Student: What chemical problem does this site on an Hpt domain-containing protein from Micrococcaceae pose for a nanobody?

The target: MWGGTKAAPARDVQTLPLVDPAVLQDLEDQLGRSDLATNFAKDYVGLWEQREHRLAVSLADADRDAALESVISLKVSSTMVGARRLAGLAQVLESAVRGGDLSGGLVRELISVQGRATIEELRVQYLQHRV

The starting binder: QVQLVESGGGLVQAGGSLRLACIASGRTSSTGAMAWFRQAPGKEREFVAAIFHFGGRTYYGESVKGRFTISRDNAKNTVYLQMNRLKPEDTAVYFCAAIVVVIDPNGGNKPKFFWGQGTQVTVSS

A model of the two together, with the target as the first chain:
């Protein structure tokens, strides 16, 4: 189901990279410190299960305010680490929740599957080579 | 778009304290992090502290750890830097920065840095 925002439709979102490494590189450059970007990415990876659980519970409880808070948190944090596909999926789900659709549907399942893939790619491609 | 306004800078004697504030306005709901940087004359800009919006985690530059505390109020639009036990080497222009998620027409959501104008902190002997 395609939302009515400027965000890409859900099908187009799946063509985005799981992780865009230029995002964390730019964070390193702007902060002047690679250790800060590394620590942020470590925290993102470590919080993934808590975020996914919070989102799932809020949708299951049909709690729109909690679902909005959870999906916006996911969108923003994913954007910060360059998790472009997951951020795009979160934006699609955000639009659905704003429109009153708390079922989640295919997008919720894609967030779960693609989120785990994103965490693995961050771990292997960015974090494995850092202290 | 986000506008950042710093305040609280000034002249203080070594050993003293100052509290800087950074008020964000505009479209702040997509802010991912806020930070303080400083730049002394003739030196590169230096990271001071950051606080991430979701999760509330804080980070500090090594030279200020234990002396400075970054915090955010309930409004989520104001970030503070409490600076204690100030030293002459803390003298700099202090800049607030925000990392905000913006829609890039070509690639979806992307982070962008927004910067304040800076506030002068001068620590005298």
């Amino acid at each position: 189901m395609w939302g009515g925002t400027k965000a890409a439709p859900a099908r187009d979102v799946q063509t985005l990279p799981l992780v865009d490494p230029a995002v964390l590189q730019d964070l390193e450059d702007q902060l002047g410190r690679s250790d800060l970007a590394t620590n942020f990415a470590k925290d993102y990876v470590g919080l993934w299960e808590q975020r996914e659980h919070r989102l799932a519970v809020s949708l299951a409880d049909a709690d729109r305010d909690a679902a909005l808070e959870s999906v916006i948190s996911l969108k923003v944090s994913s954007t910060m680490v360059g998790a472009r596909r997951l951020a795009g999926l979160a934006q699609v789900l955000e639009s659905a929740v704003r429109g009153g659709d708390l079922s989640g549907g295919l997008v919720r399942e894609l967030i779960s599957v693609q989120g785990r893939a994103t965490i693995e790619e961050l771990r292997v491609q960015y974090l494995q080579h850092r202290v | 778009q986000v506008q950042l306004v710093e305040s609280g800078g000034g002249l203080v004697q070594a050993g003293g304290s100052l509290r800087l504030a950074c008020i964000a306005s505009g479209r702040t709901s997509s802010t991912g992090a806020m930070a303080w940087f400083r730049q002394a004359p003739g030196k590169e800009r230096e990271f001071v502290a950051a606080i991430f919006h979701f999760g509330g985690r804080t980070y500090y530059g090594e030279s200020v750890k234990g002396r400075f505390t970054i915090s955010r109020d309930n409004a989520k639009n104001t970030v503070y830097l409490q600076m204690n036990r100030l030293k002459p080497e803390d003298t700099a222009v202090y800049f607030c920065a925000a990392i905000v998620v913006v829609i890039d027409p070509n690639g979806g959501n992307k982070p962008k840095f927004f910067w304040g104008q800076g506030t002068q902190v001068t620590v005298s002997s």

Tutor: Its helices mix hydrophobic side chains with charged and polar ones, so a binder must bury the former without stranding the latter away from water. All structures and binding effects here are computed predictions, not measurements. Numbering is sequential along each chain, rather than by an antibody scheme.

Student: Each trial mutates the parent sequence, the best binder so far. In CDR3, the G107 backbone hydrogen-bonds to target R84, which G108 grazes. Does G107I+G108Y leave predicted affinity intact?

Tutor: No, it drops sharply. Neither new residue holds a contact, and the binder shifts position. The loop may need glycine's flexibility at one or both places.

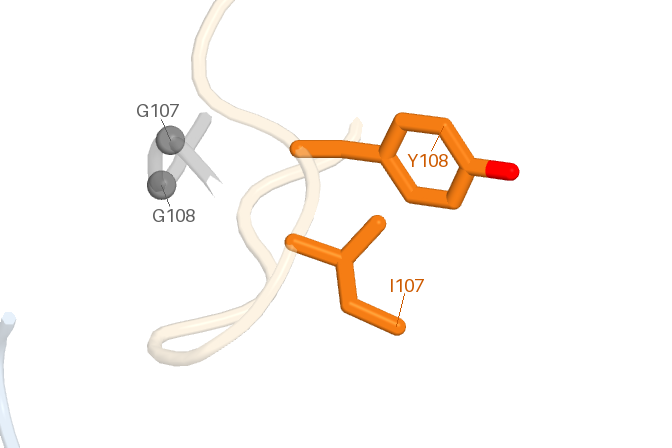
G107I+G108Y, with the old binder overlaid on the new pose, old side chains gray and new ones orange; target residues, blue elsewhere, are too distant to draw. These views use one predicted model apiece and draw its polar contacts as dashes; the text counts only contacts that most of the models share.

Student: I99 in CDR3 rests against target M80. Does I99F make the modelled binder stickier?

Tutor: No, less sticky. F99 keeps M80 and reaches target L27, but binder F113 loses L27, suggesting that the rings crowd each other.

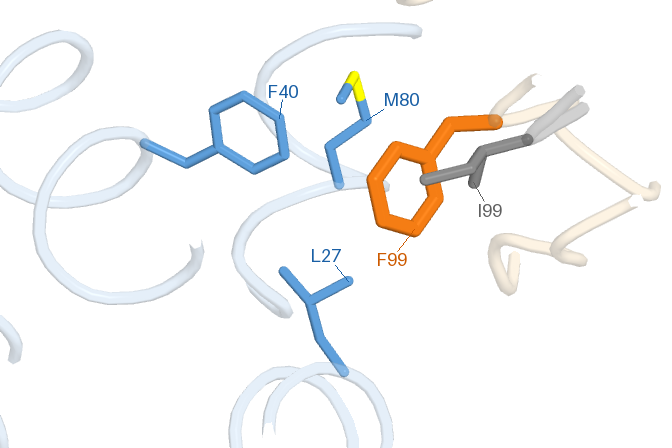
I99F beside target L27, F40 and M80.

Student: F113 in CDR3 lies against target L27 and Q30. With F113W, would predicted binding suffer?

Tutor: No, it would improve, and this becomes the parent sequence. W113 keeps both partners, perhaps covering them more fully, and the backbone of framework Y60 gains a hydrogen bond to target R33.

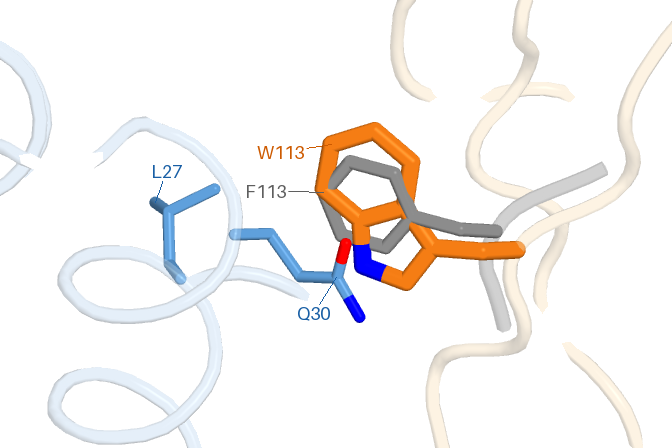
F113W beside target L27 and Q30.

Student: Y59 in CDR2 touches target L36 and N39 and hydrogen-bonds to D43. Does Y59K leave computed affinity intact?

Tutor: No, it drops. K59 keeps L36 and forms a salt bridge with D43, but loses N39. The charge pair apparently cannot replace the ring's packing.

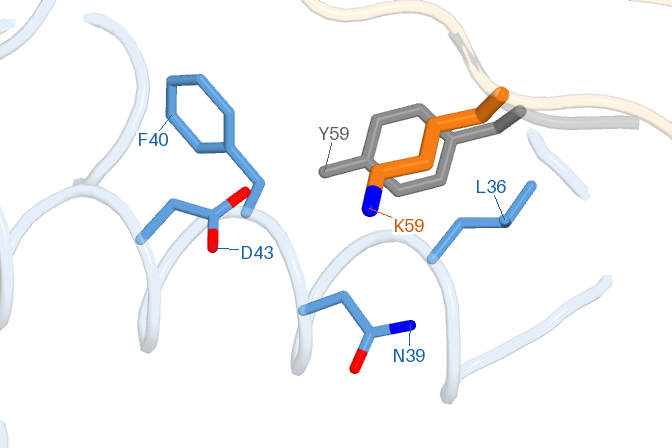
Y59K beside target L36, N39, F40 and D43.

Student: N106 in CDR3 has no lasting target contact. Is N106S predicted to make the binder stickier?

Tutor: No, about equally sticky, so the parent sequence stays. S106 only brushes target R84, probably too lightly to matter.

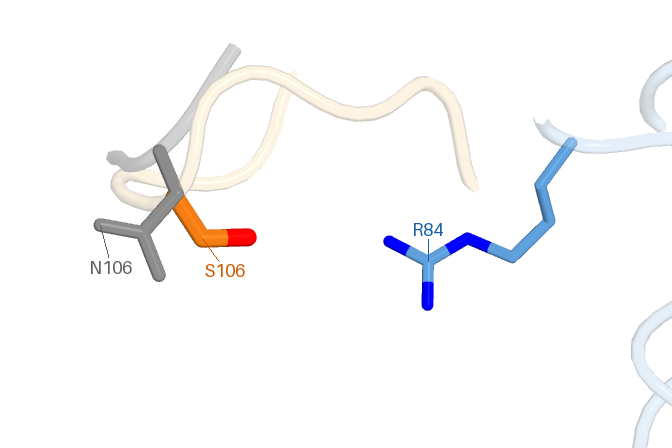
N106S beside target R84.

Student: S30 in CDR1 grazes target K75 and V76, while G55 in CDR2 has no regular partner. With S30N+G55N, would modelled binding suffer?

Tutor: No, it would improve, and both mutations carry forward. N30 hydrogen-bonds to target K75 and N55 to target D43, although binder P111 eases off target V23. Either amide could explain the gain.

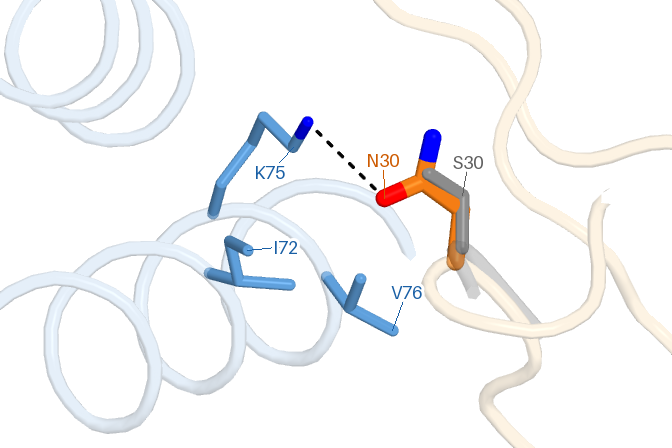
S30N beside target I72, K75 and V76.

Student: Binder N106 now skims target W2. Does N106S leave predicted affinity intact in this setting?

Tutor: Yes, it is about unchanged, and the mutation is not kept. S106 has no stable contact. Binder P111 regains target V23 while binder N109 loses packing against target K75, possibly an even trade.

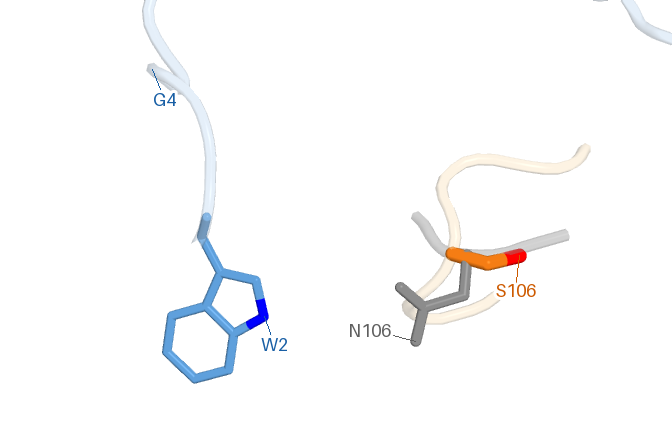
N106S beside target W2 and G4.

Student: G32 in CDR1 lightly touches target V76 and M80, and I103 in CDR3 leans on target Q91. Does G32R+I103A make the modelled binder stickier?

Tutor: No, far less sticky. R32 presses against V76 and M80, while A103 loses Q91. Despite gains elsewhere, binder N30 loses its bond to target K75, and binder F54 leaves target D43 and Y44. A bulky charge on a hydrophobic patch may be responsible, or the missing isoleucine, or both.

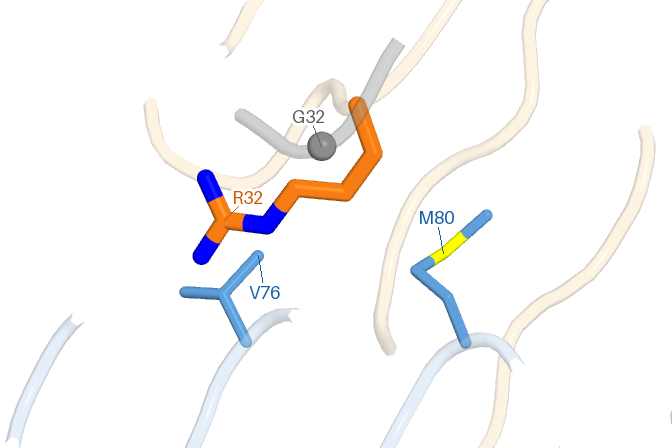
G32R beside target V76 and M80.

Student: F54 in CDR2 contacts target F40, D43, Y44, L47, R51 and S77. In CDR3, N106 skims target W2, and P111 grazes target V23 and T79. With F54L+N106S+P111L, would predicted binding suffer?

Tutor: No, it would improve, and all three enter the parent sequence. L54 keeps the ring's partners except S77, S106 sits free, and L111 settles against target L27, T79 and M80. That hydrophobic packing plausibly helps. N106S alone looks neutral, but neither leucine is tested separately.

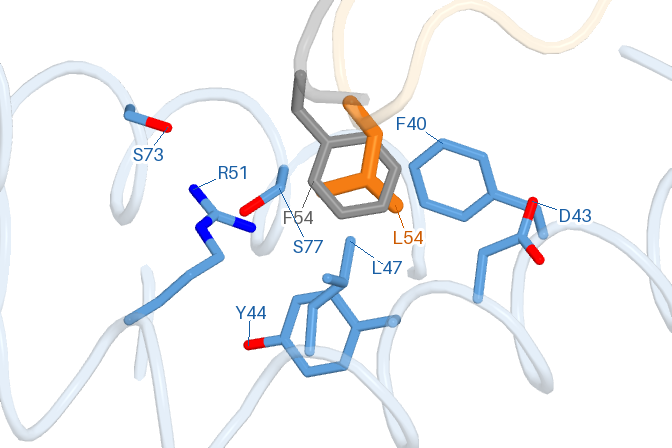
F54L beside target F40, D43, Y44, L47, R51, S73 and S77.

Student: F52 in CDR2 covers target L31, L36, F40 and M80. Binder G107 hydrogen-bonds through its backbone to target Q91, and binder W113 bonds to target Q30 and touches L31. Does F52M+G107N+W113S leave computed affinity intact?

Tutor: No, it drops. M52 retains only L36 and F40, N107 loses Q91, and S113 scarcely reaches Q30. Lost aromatic surface is a likely cause, though the three effects cannot be separated.

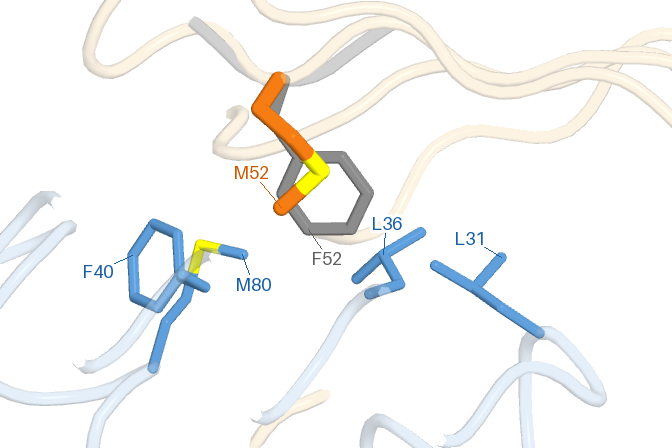
F52M beside target L31, L36, F40 and M80.

Student: Binder F52 and L54 hold those patches around target F40, while R57, also in CDR2, touches target N39 and forms a salt bridge with D43. Is F52S+L54F+R57L expected to be stickier?

Tutor: No, far less sticky. S52 loses contact, F54 moves to target I72, S73 and V76, and L57 meets D43 without balancing its charge. Binder N55 also loses D43. Together, the mutations seem to undo CDR2's grip.

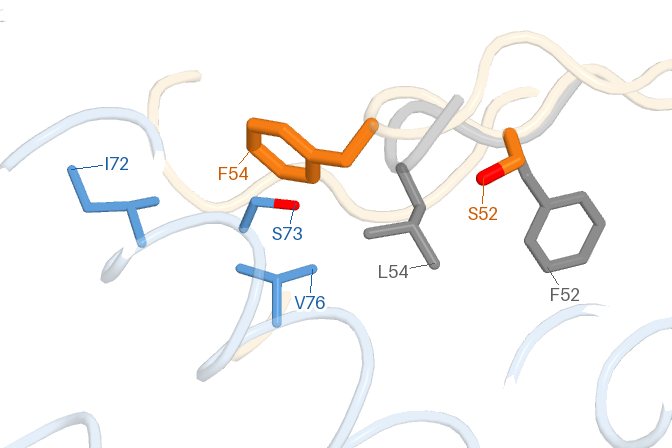
F52S+L54F beside target I72, S73 and V76, with the old binder overlaid on the new pose.

Student: In CDR3, N109 touches target K75 and T79 and hydrogen-bonds to Q91 and the A87 backbone, while L111 covers target L27, T79 and M80. With N109E+L111M, would predicted binding suffer?

Tutor: No, it would hold about steady, and the parent sequence stays. E109 touches the same residues without those hydrogen bonds, and M111 keeps only M80. Other contacts come and go, without clearly explaining this tolerance.

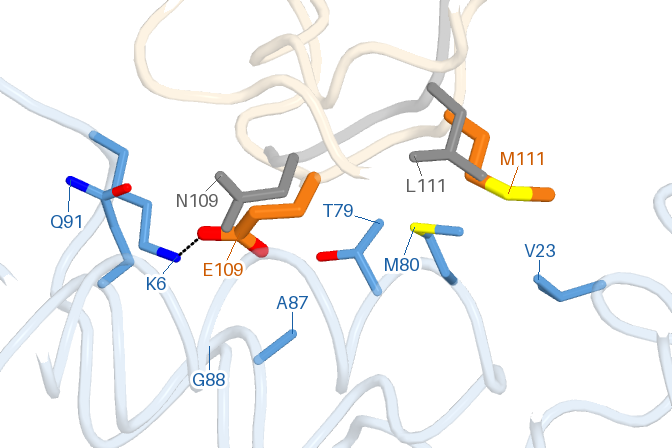
N109E+L111M beside target residues including T79, M80, A87 and Q91.

Student: Binder R57 pairs with target D43 and touches N39. Does R57W alone leave modelled affinity intact?

Tutor: No, it falls steeply. W57 lies against D43 with no salt bridge, and binder F52 loses target L31 and L36. This suggests that the acid needs a positive partner here, though tryptophan's bulk may also disturb the loop.

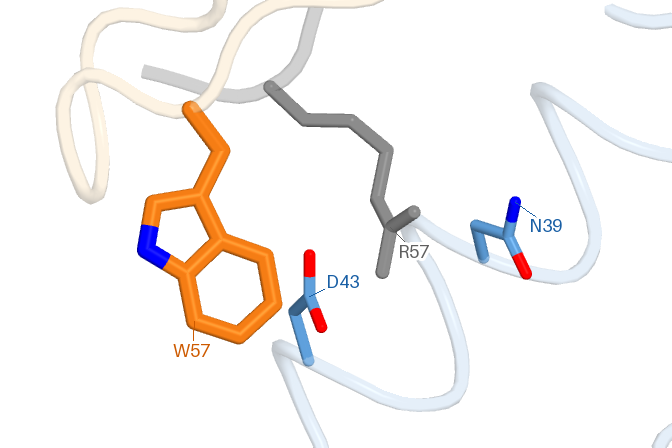
R57W beside target N39 and D43.

Student: In CDR2, A50 grazes target L31, F52 covers its hydrophobic patch, and Y59 touches target R33 and L36 and hydrogen-bonds to N39. Is A50K+F52V+Y59E predicted to be stickier?

Tutor: No, less sticky. K50 touches L36 and bonds to its backbone, and E59 keeps L36 and N39 but loses R33. V52 reaches only target F40. The new bond probably cannot repay the loss of two rings.

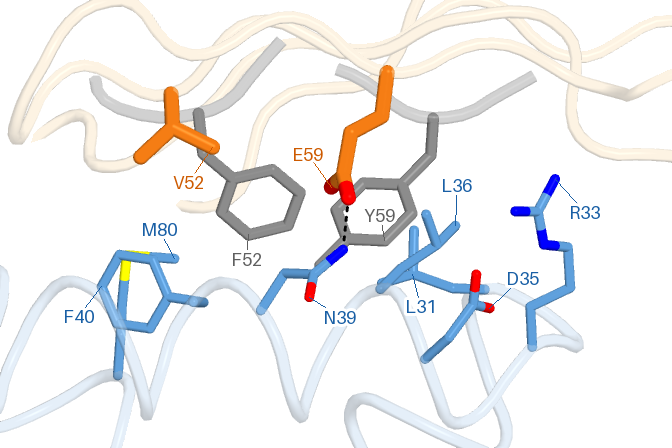
F52V+Y59E beside target residues including L31, R33, L36, N39 and F40.

Student: Binder L54 sits among target F40, D43, Y44, L47 and R51, and binder R57 bridges to D43. With L54P+R57D, would computed binding suffer?

Tutor: Yes, severely. P54 contacts target F40, S77 and M80 instead, and D57 puts a negative charge near D43. Repulsion is a likely cause, and proline may also distort the loop.

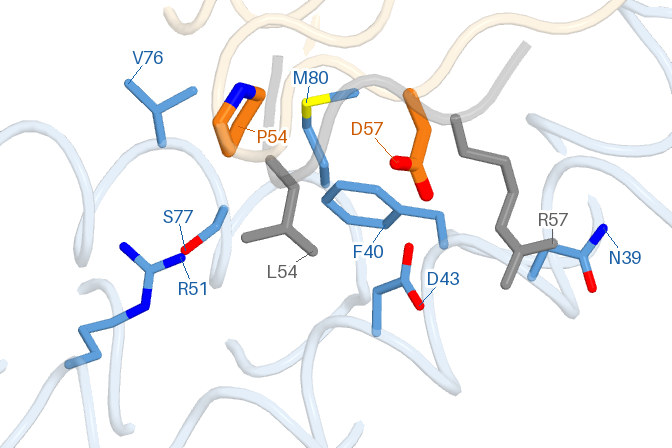
L54P+R57D beside target residues including F40, D43, S77 and M80.

Student: Which design is best overall?

Tutor: The one carrying S30N+F54L+G55N+N106S+P111L+F113W. It is predicted to bind far better than the start, with a confidently modelled interface.

Its sequence: QVQLVESGGGLVQAGGSLRLACIASGRTSNTGAMAWFRQAPGKEREFVAAIFHLNGRTYYGESVKGRFTISRDNAKNTVYLQMNRLKPEDTAVYFCAAIVVVIDPSGGNKLKWFWGQGTQVTVSS

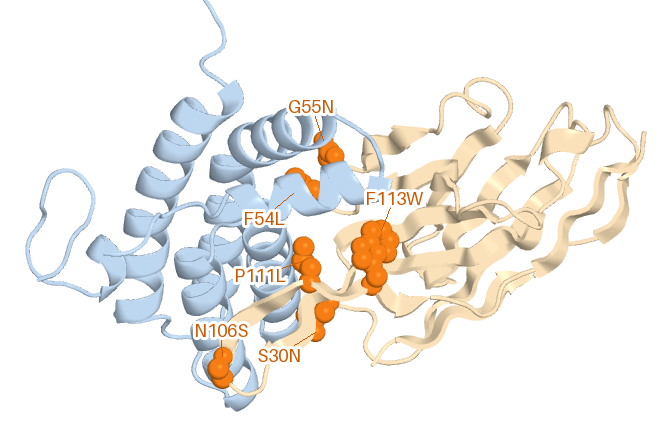
The final complex, with the target pale blue, the binder pale orange and side chains that differ from the start as orange spheres.

Student: What does this target want from a binder?

Tutor: The predictions favor hydrophobic cover with polar partners around it. Binder F52 spans target L31, L36, F40 and M80, while leucines at binder positions 54 and 111 meet the patches around target Y44 and M80. Aromatics that can hydrogen-bond suit binder positions 59 and 113, facing target N39 and Q30. Target D43 is best served by a positive R57, with N55 alongside, and binder N30 offers an amide to target K75.

Binder position 106 tolerates serine, and the hydrogen bonds of N109 appear dispensable. The predictions disfavor hydrophobic or acidic replacements for R57, lysine at 59 and phenylalanine at 99. From combined mutations only, they also argue against losing the ring at 52 or adding bulk at glycines 32, 107 and 108.